Designing a minibinder against a bacterial NADAR family protein

The site on this bacterial NADAR family protein poses a mixed chemical problem. Aromatic rings, prolines and aliphatic side chains lie among charged groups, many of them on loops. A binder has to cover the nonpolar surface while leaving each polar group a partner or access to water.

The target sequence is: MNEITRFRDEYFFLSNMYPVPIEFEGVKYLCSESAYQASKCIDPKDREQFVSLDGYEAKKLSREIPWRSDWFDINLDVMCACLKDKFTRHPQLAEQLLATGDAKLIEGNTWDDQFWGVCDGVGENHLGKLLMQVRSELKEEKKNTSSNQQEI

The starting minibinder, of 91 residues, is: EEEEDEEEEDEEELATLERWLEQVIELTRQAVAEDPDEEYIREYLAKAEAALAAMESSAALDEISDLFERGGPLYGVYRARYGDDDDDAPR

All structures and binding outcomes described here are computed predictions, not measurements.

At the start, binder helix 1 runs along target Y18, P19, V20 and P21, helix 2 meets target L30 and S52, and helix 4 covers target F12 and Y56. The binder's tail reaches target E33 and E107. Each round makes changes to the best design so far, called the baseline, and is judged against it.

1. W20->N, V24->I and D62->A are strongly disfavored by the calculation. In the baseline, binder W20 lies against target F12, Y18 and P19, and binder V24 shares the last two, while binder D62 has no lasting contact. The variant cannot be placed reliably on the target, so its contacts offer no explanation and no single change can be blamed. The starting design remains the baseline.

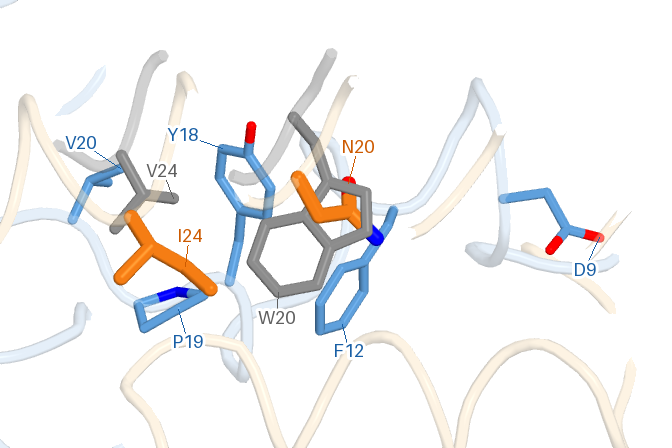
W20->N and V24->I are overlaid on the baseline pose near target D9, F12, Y18 and P19, with old side chains gray, new ones orange and target residues blue. Dashes in these pictures mark polar contacts in a single prediction; the text follows the consensus of the predictions, so the two can differ.

2. The calculation favors E13->R with V24->I. Binder I24 touches target Y18 and P19 as valine does, and its extra carbon may fill that nonpolar space better. Binder position 13 has no stable contact either way, although its charge reversal could also matter. Binder W20 leaves target P19 and gains a hydrogen bond to the backbone of target D9, while binder Y75 reaches target Y56. Both changes carry forward.

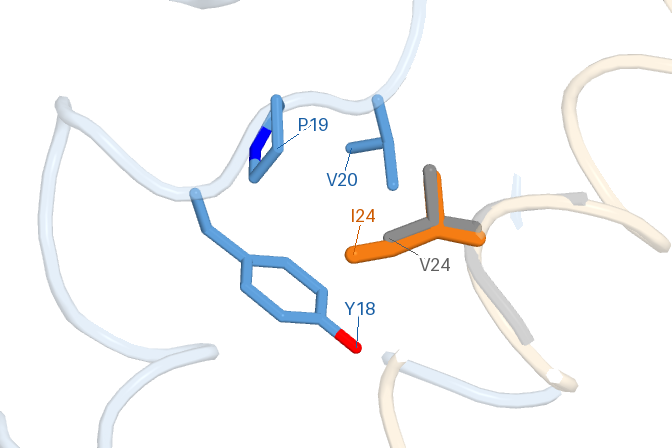
V24->I is shown beside target Y18, P19 and V20.

3. Y44->L with R81->N is heavily disfavored, and the baseline stands. Binder Y44, on helix 2, rests against target P19 and L30 and hydrogen bonds to the backbone of that proline. Binder R81, on helix 4, only grazes target D9. Leucine lacks tyrosine's hydroxyl and asparagine lacks arginine's charge, but without a dependable model of the new complex the cause stays open.

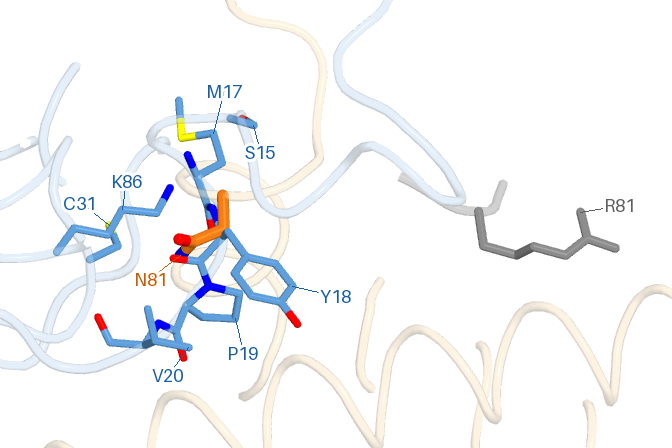
R81->N is overlaid on the baseline pose, with target M17, Y18, P19 and V20 among the residues drawn.

4. Q23->W and L27->T are disfavored by a wide margin and are dropped. On helix 1, binder Q23 hydrogen bonds to target Y18, Q92 and Q96, and binder L27 sits against target V20, H90 and L93. No trustworthy arrangement emerges for the variant. A bulky indole may fit poorly among the amide's partners, and threonine may be too short and polar to replace leucine.

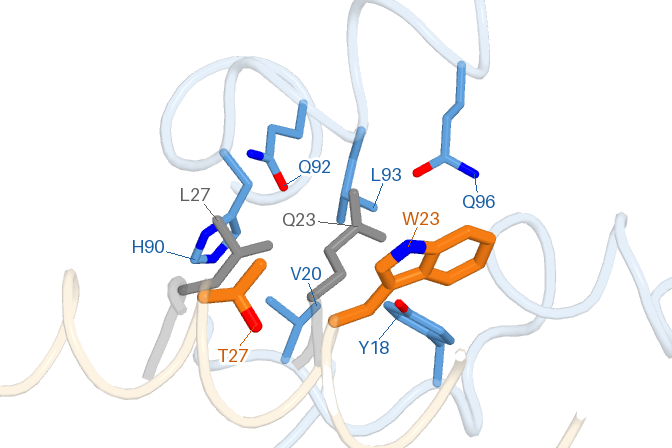
Q23->W and L27->T appear with target Y18, V20, H90, Q92, L93 and Q96.

5. E6->R, A50->E and R81->N are favored by the calculation. Where arginine only brushes target D9, binder N81 hydrogen bonds to its backbone and touches target R8 and F12, suggesting that a short amide fits this loop. Binder positions 6 and 50 make no persistent contact before or after, though they may act indirectly. Binder A80 also gains a backbone hydrogen bond to target Y56. All three changes enter the baseline.

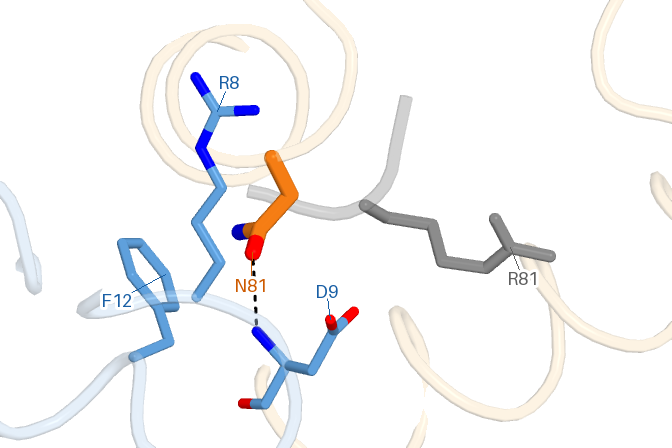
R81->N is shown with target R8, D9 and F12.

6. The calculation strongly disfavors Q23->I, Y44->E and P90->V, so none is kept. The variant has no reliable placement, leaving only inference from the old contacts. Isoleucine cannot reproduce the hydrogen bonds from binder Q23 to target Y18 and Q96. Glutamate would bring charge to the nonpolar target P19 and L30, and valine would loosen the tail where binder P90 meets target D113.

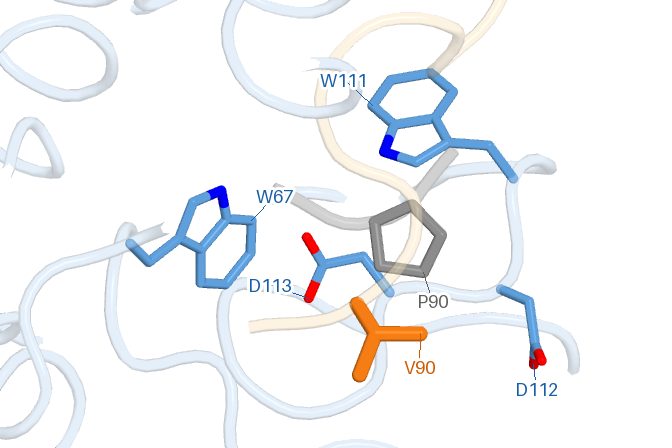
P90->V is overlaid on the baseline pose with target W67, W111, D112 and D113.

7. Y40->A together with Y44->L is favored, and both changes carry forward. Binder A40 keeps contact with target S52 but gives up the tyrosine's contacts with target K28 and V51. Binder L44 still covers target P19 and L30. Binder E38 now reaches target K28 and binder I41 reaches target P21, so smaller side chains may let helix 2 settle better. The binder now holds the L44 and N81 pair disfavored in round 3, which shows how much the surrounding sequence matters.

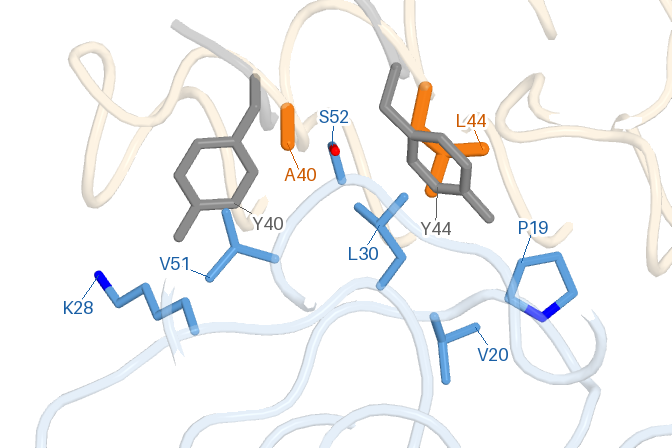
Y40->A and Y44->L appear with target P19, K28, L30, V51 and S52.

8. Q23->R with D35->I is sharply disfavored, leaving the baseline as it is. Binder D35, in a loop, forms a salt bridge with target K28 that isoleucine cannot make. Arginine is longer than binder Q23 and lacks its acceptor oxygen, so it may match target Y18, Q92 and Q96 poorly. Both explanations are tentative because the variant's position is uncertain.

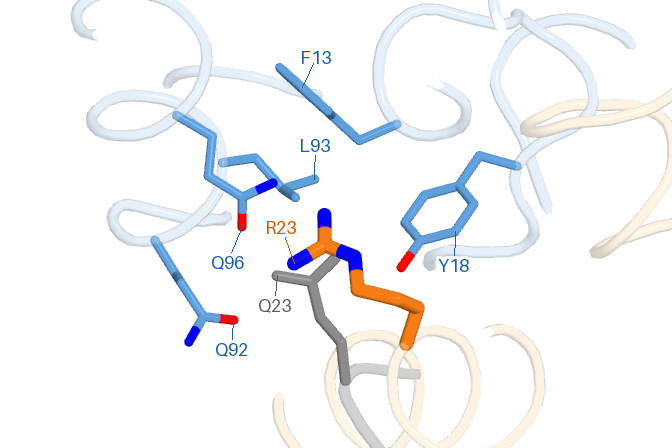
Q23->R is overlaid on the baseline pose near target Y18, Q92, L93 and Q96.

9. T28->V and A89->I are also strongly disfavored and are discarded. Binder T28, on helix 1, scarcely reaches target P21, and binder A89, in the tail, hydrogen bonds through its backbone to target K59. Isoleucine retains those backbone atoms, but its branched side chain might hinder their approach. No dependable complex is available to check this.

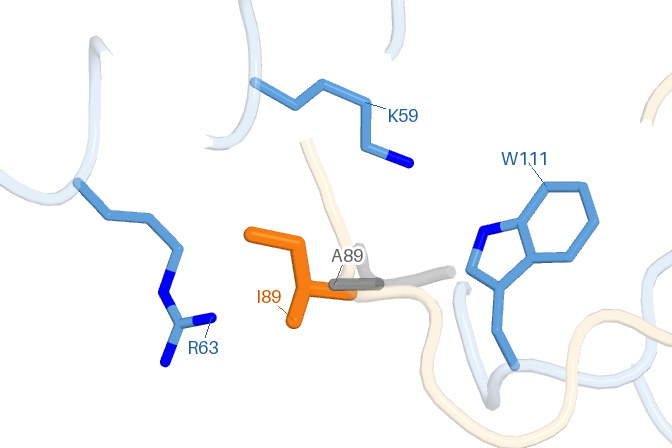
A89->I is shown with target K59, R63 and W111.

10. The calculation favors T16->V, W20->N and A48->S, and all three join the baseline. Binder V16 rests on target D9, where threonine has no steady contact. Binder N20 gives up the tryptophan's packing against target D9 and Y18 but keeps the hydrogen bond to the D9 backbone and the contact with target F12. Binder N81 renews its contacts with target D9 and F12, and binder position 48 stays off the interface. A large ring at binder position 20 thus appears dispensable here, although the same change belongs to the disfavored set of round 1.

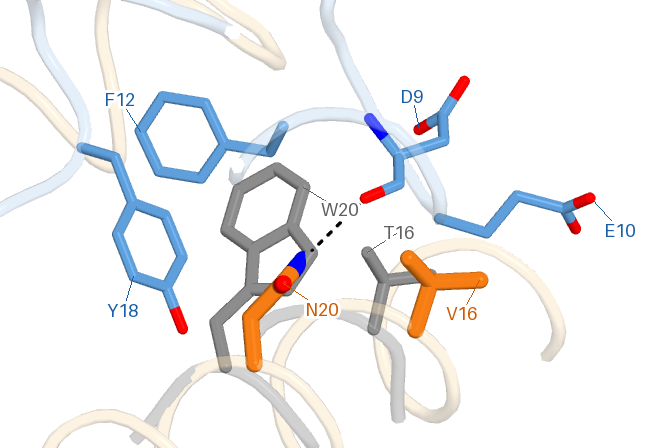
T16->V and W20->N appear with target D9, E10, F12 and Y18.

11. T28->V with D37->E is heavily disfavored, and neither is adopted. Binder position 28 loses its faint touch on target P21, and binder loop position 37 has no stable contact in either form. The binder as a whole takes a different pose, a shift that these local contacts do not explain.

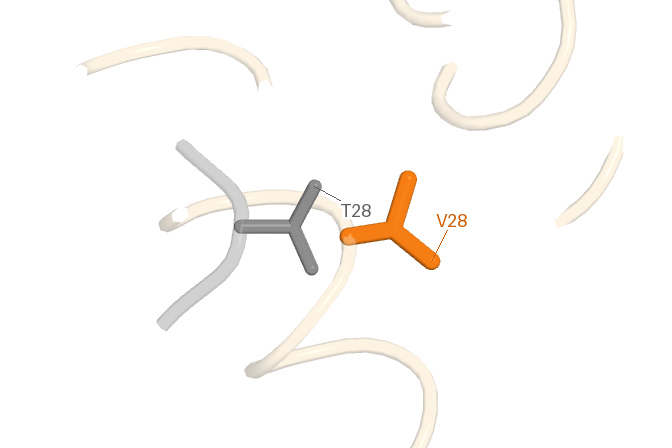
T28->V is shown with the old binder laid onto the new pose and no target residue close enough to draw.

12. I24->M, D35->Q and A40->L are disfavored by a large margin, so the baseline holds. Binder M24 keeps target Y18 and P19, while binder Q35 trades the salt bridge with target K28 for a hydrogen bond. Binder L40 adds contact with target V51, but binder I41 loses target K28 and binder L44 loses target P19 and L30. Extra bulk may displace helix 2 in this background, though the lost charge could matter as much.

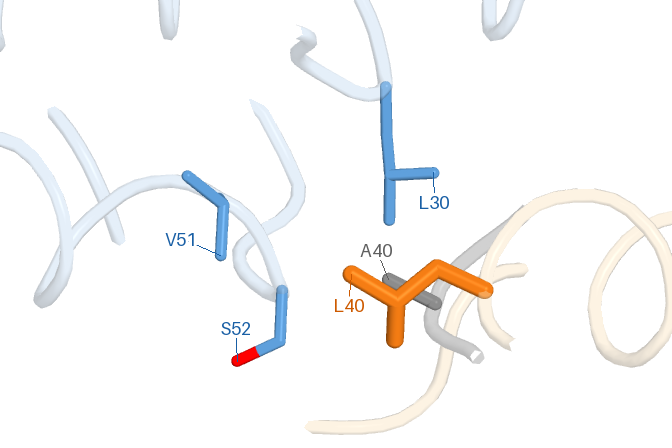
A40->L is shown beside target L30, V51 and S52.

13. The calculation strongly disfavors L27->E, A40->E and I41->L, and all are set aside. Binder L27 lies against target V20, H90, Q92 and L93, where burying a carboxylate would probably be costly. The other changes add size and charge beside target S52 and reshape the side chain facing target P21 and K28. The variant has no reliable placement, and these effects cannot be separated.

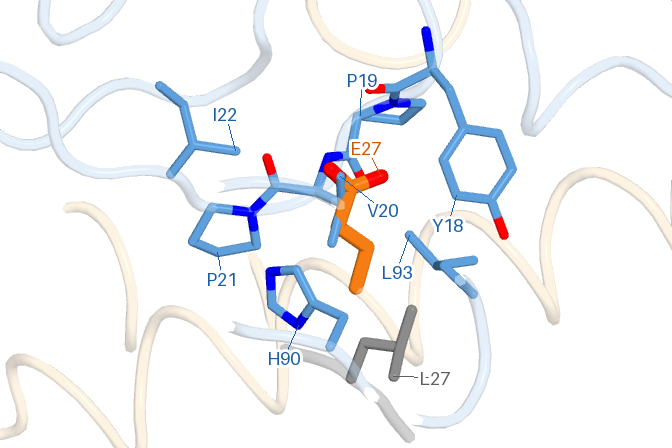
L27->E is overlaid on the baseline pose near target V20, P21, H90 and L93.

14. E1->G with D88->E is neither favored nor disfavored to any clear degree. Binder position 1 stays off the interface. Binder E88, like aspartate, touches target Y56 and W111 and forms a salt bridge with target K59, so the tail seems to accept either acid. The baseline keeps E1 and D88.

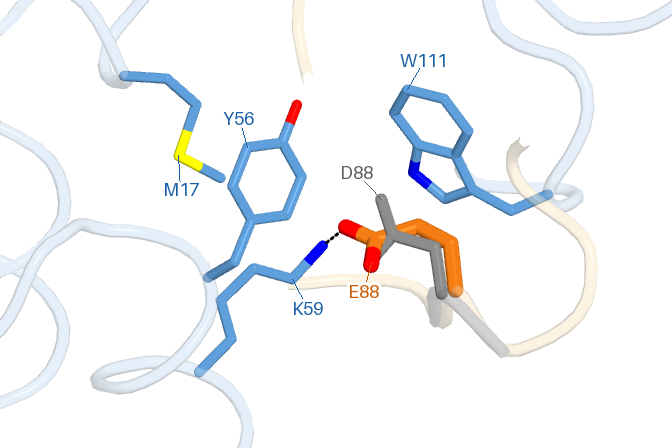
D88->E appears with target M17, Y56, K59 and W111.

15. P73->S and A89->G are disfavored and are not retained. Binder loop position 73 skims target P19, L30 and D54 either way. Binder G89 loses alanine's backbone hydrogen bond to target K59 and its close contact with target R63. Binder D87 gains a salt bridge with target K59, but binder R70 loses its own with target E57, and binder Y75 leaves target D54. Both changes add backbone freedom, which may make the loops harder to hold in place.

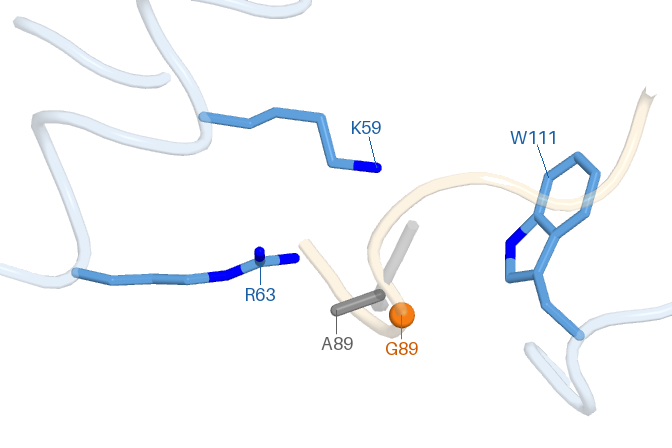
A89->G is shown with target K59, R63 and W111.

16. A54->V with V77->I is disfavored by the calculation, and the baseline is unchanged. Binder position 54 makes no steady contact, and binder I77 touches target F12 and P19 as valine does. The losses lie elsewhere, as binder L27, R70 and Y75 part from target H90, E57 and D54, respectively. Added bulk at either position may shift the helices.

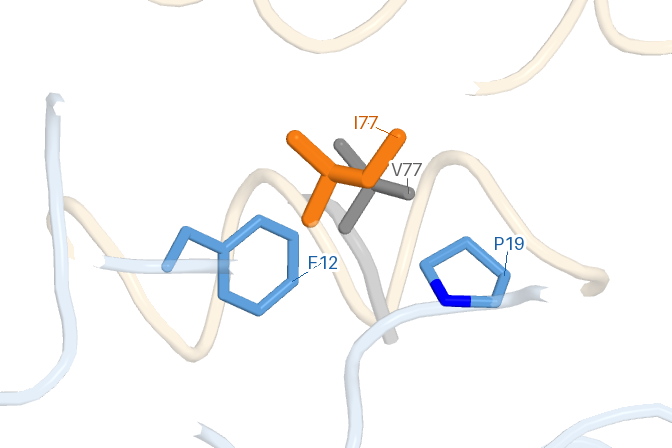
V77->I is shown beside target F12 and P19.

17. The calculation disfavors T28->V with S58->T, so neither carries forward. Binder V28 only grazes target P19 and P21, and binder position 58 remains off the interface. Binder R70 loses its salt bridge with target E57, and binder Y75 and G76 lose their contacts with target D54. Every variant containing T28->V is disfavored, which suggests a structural role for threonine, although the change is never tested alone.

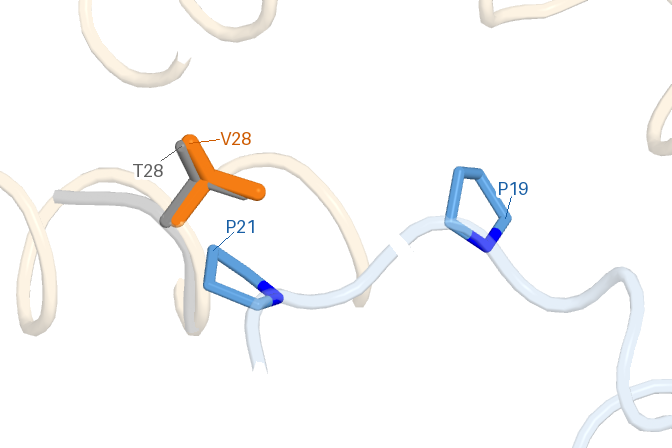
T28->V appears with target P19 and P21.

The best design overall is the baseline from round 10: EEEEDREEEDEERLAVLERNLEQIIELTRQAVAEDPDEEAIRELLAKSEEALAAMESSAALDEISDLFERGGPLYGVYRANYGDDDDDAPR

It carries E6->R, E13->R, T16->V, W20->N, V24->I, Y40->A, Y44->L, A48->S, A50->E and R81->N. The calculation strongly favors it over the start and predicts its interface with confidence.

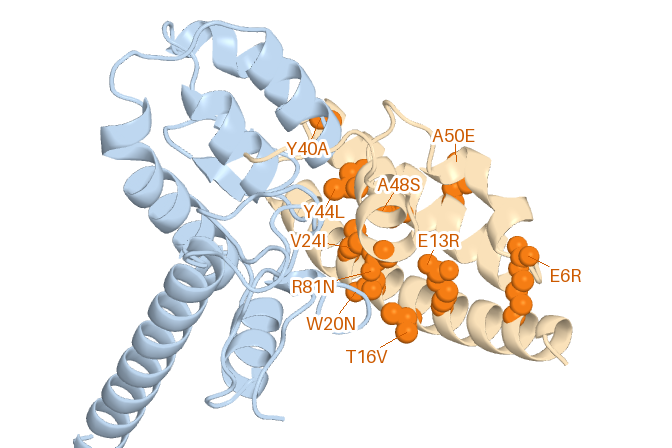
The whole final complex shows the target in pale blue and the binder in pale orange, with side chains that differ from the start as orange spheres.

Against this target, the predictions favor medium-sized aliphatic side chains over the nonpolar surface: binder I24 on target Y18 and P19, binder L27 on target V20 and L93, binder I41 on target P21, and binder L44 on target P19 and L30. They pair these with a small residue at binder position 40, and with binder V77 and A80 against target F12. Neutral amides suit the neighboring polar groups, with binder N20 and N81 bonding to the backbone of target D9, and binder Q23 to target Y18 and Q96.

The favored design also matches charges. Binder D35 meets target K28, binder R70 meets target E57, an acid at binder position 88 meets target K59, and binder R91, which is never varied, meets target E33 and E107. The predictions argue against replacing binder Q23, D35 or A89, making position 27 polar, putting valine at 28 or charge at 44, and enlarging A40 or V77. Each of these preferences comes from changes made in combination, so its effect on predicted binding may differ in another sequence.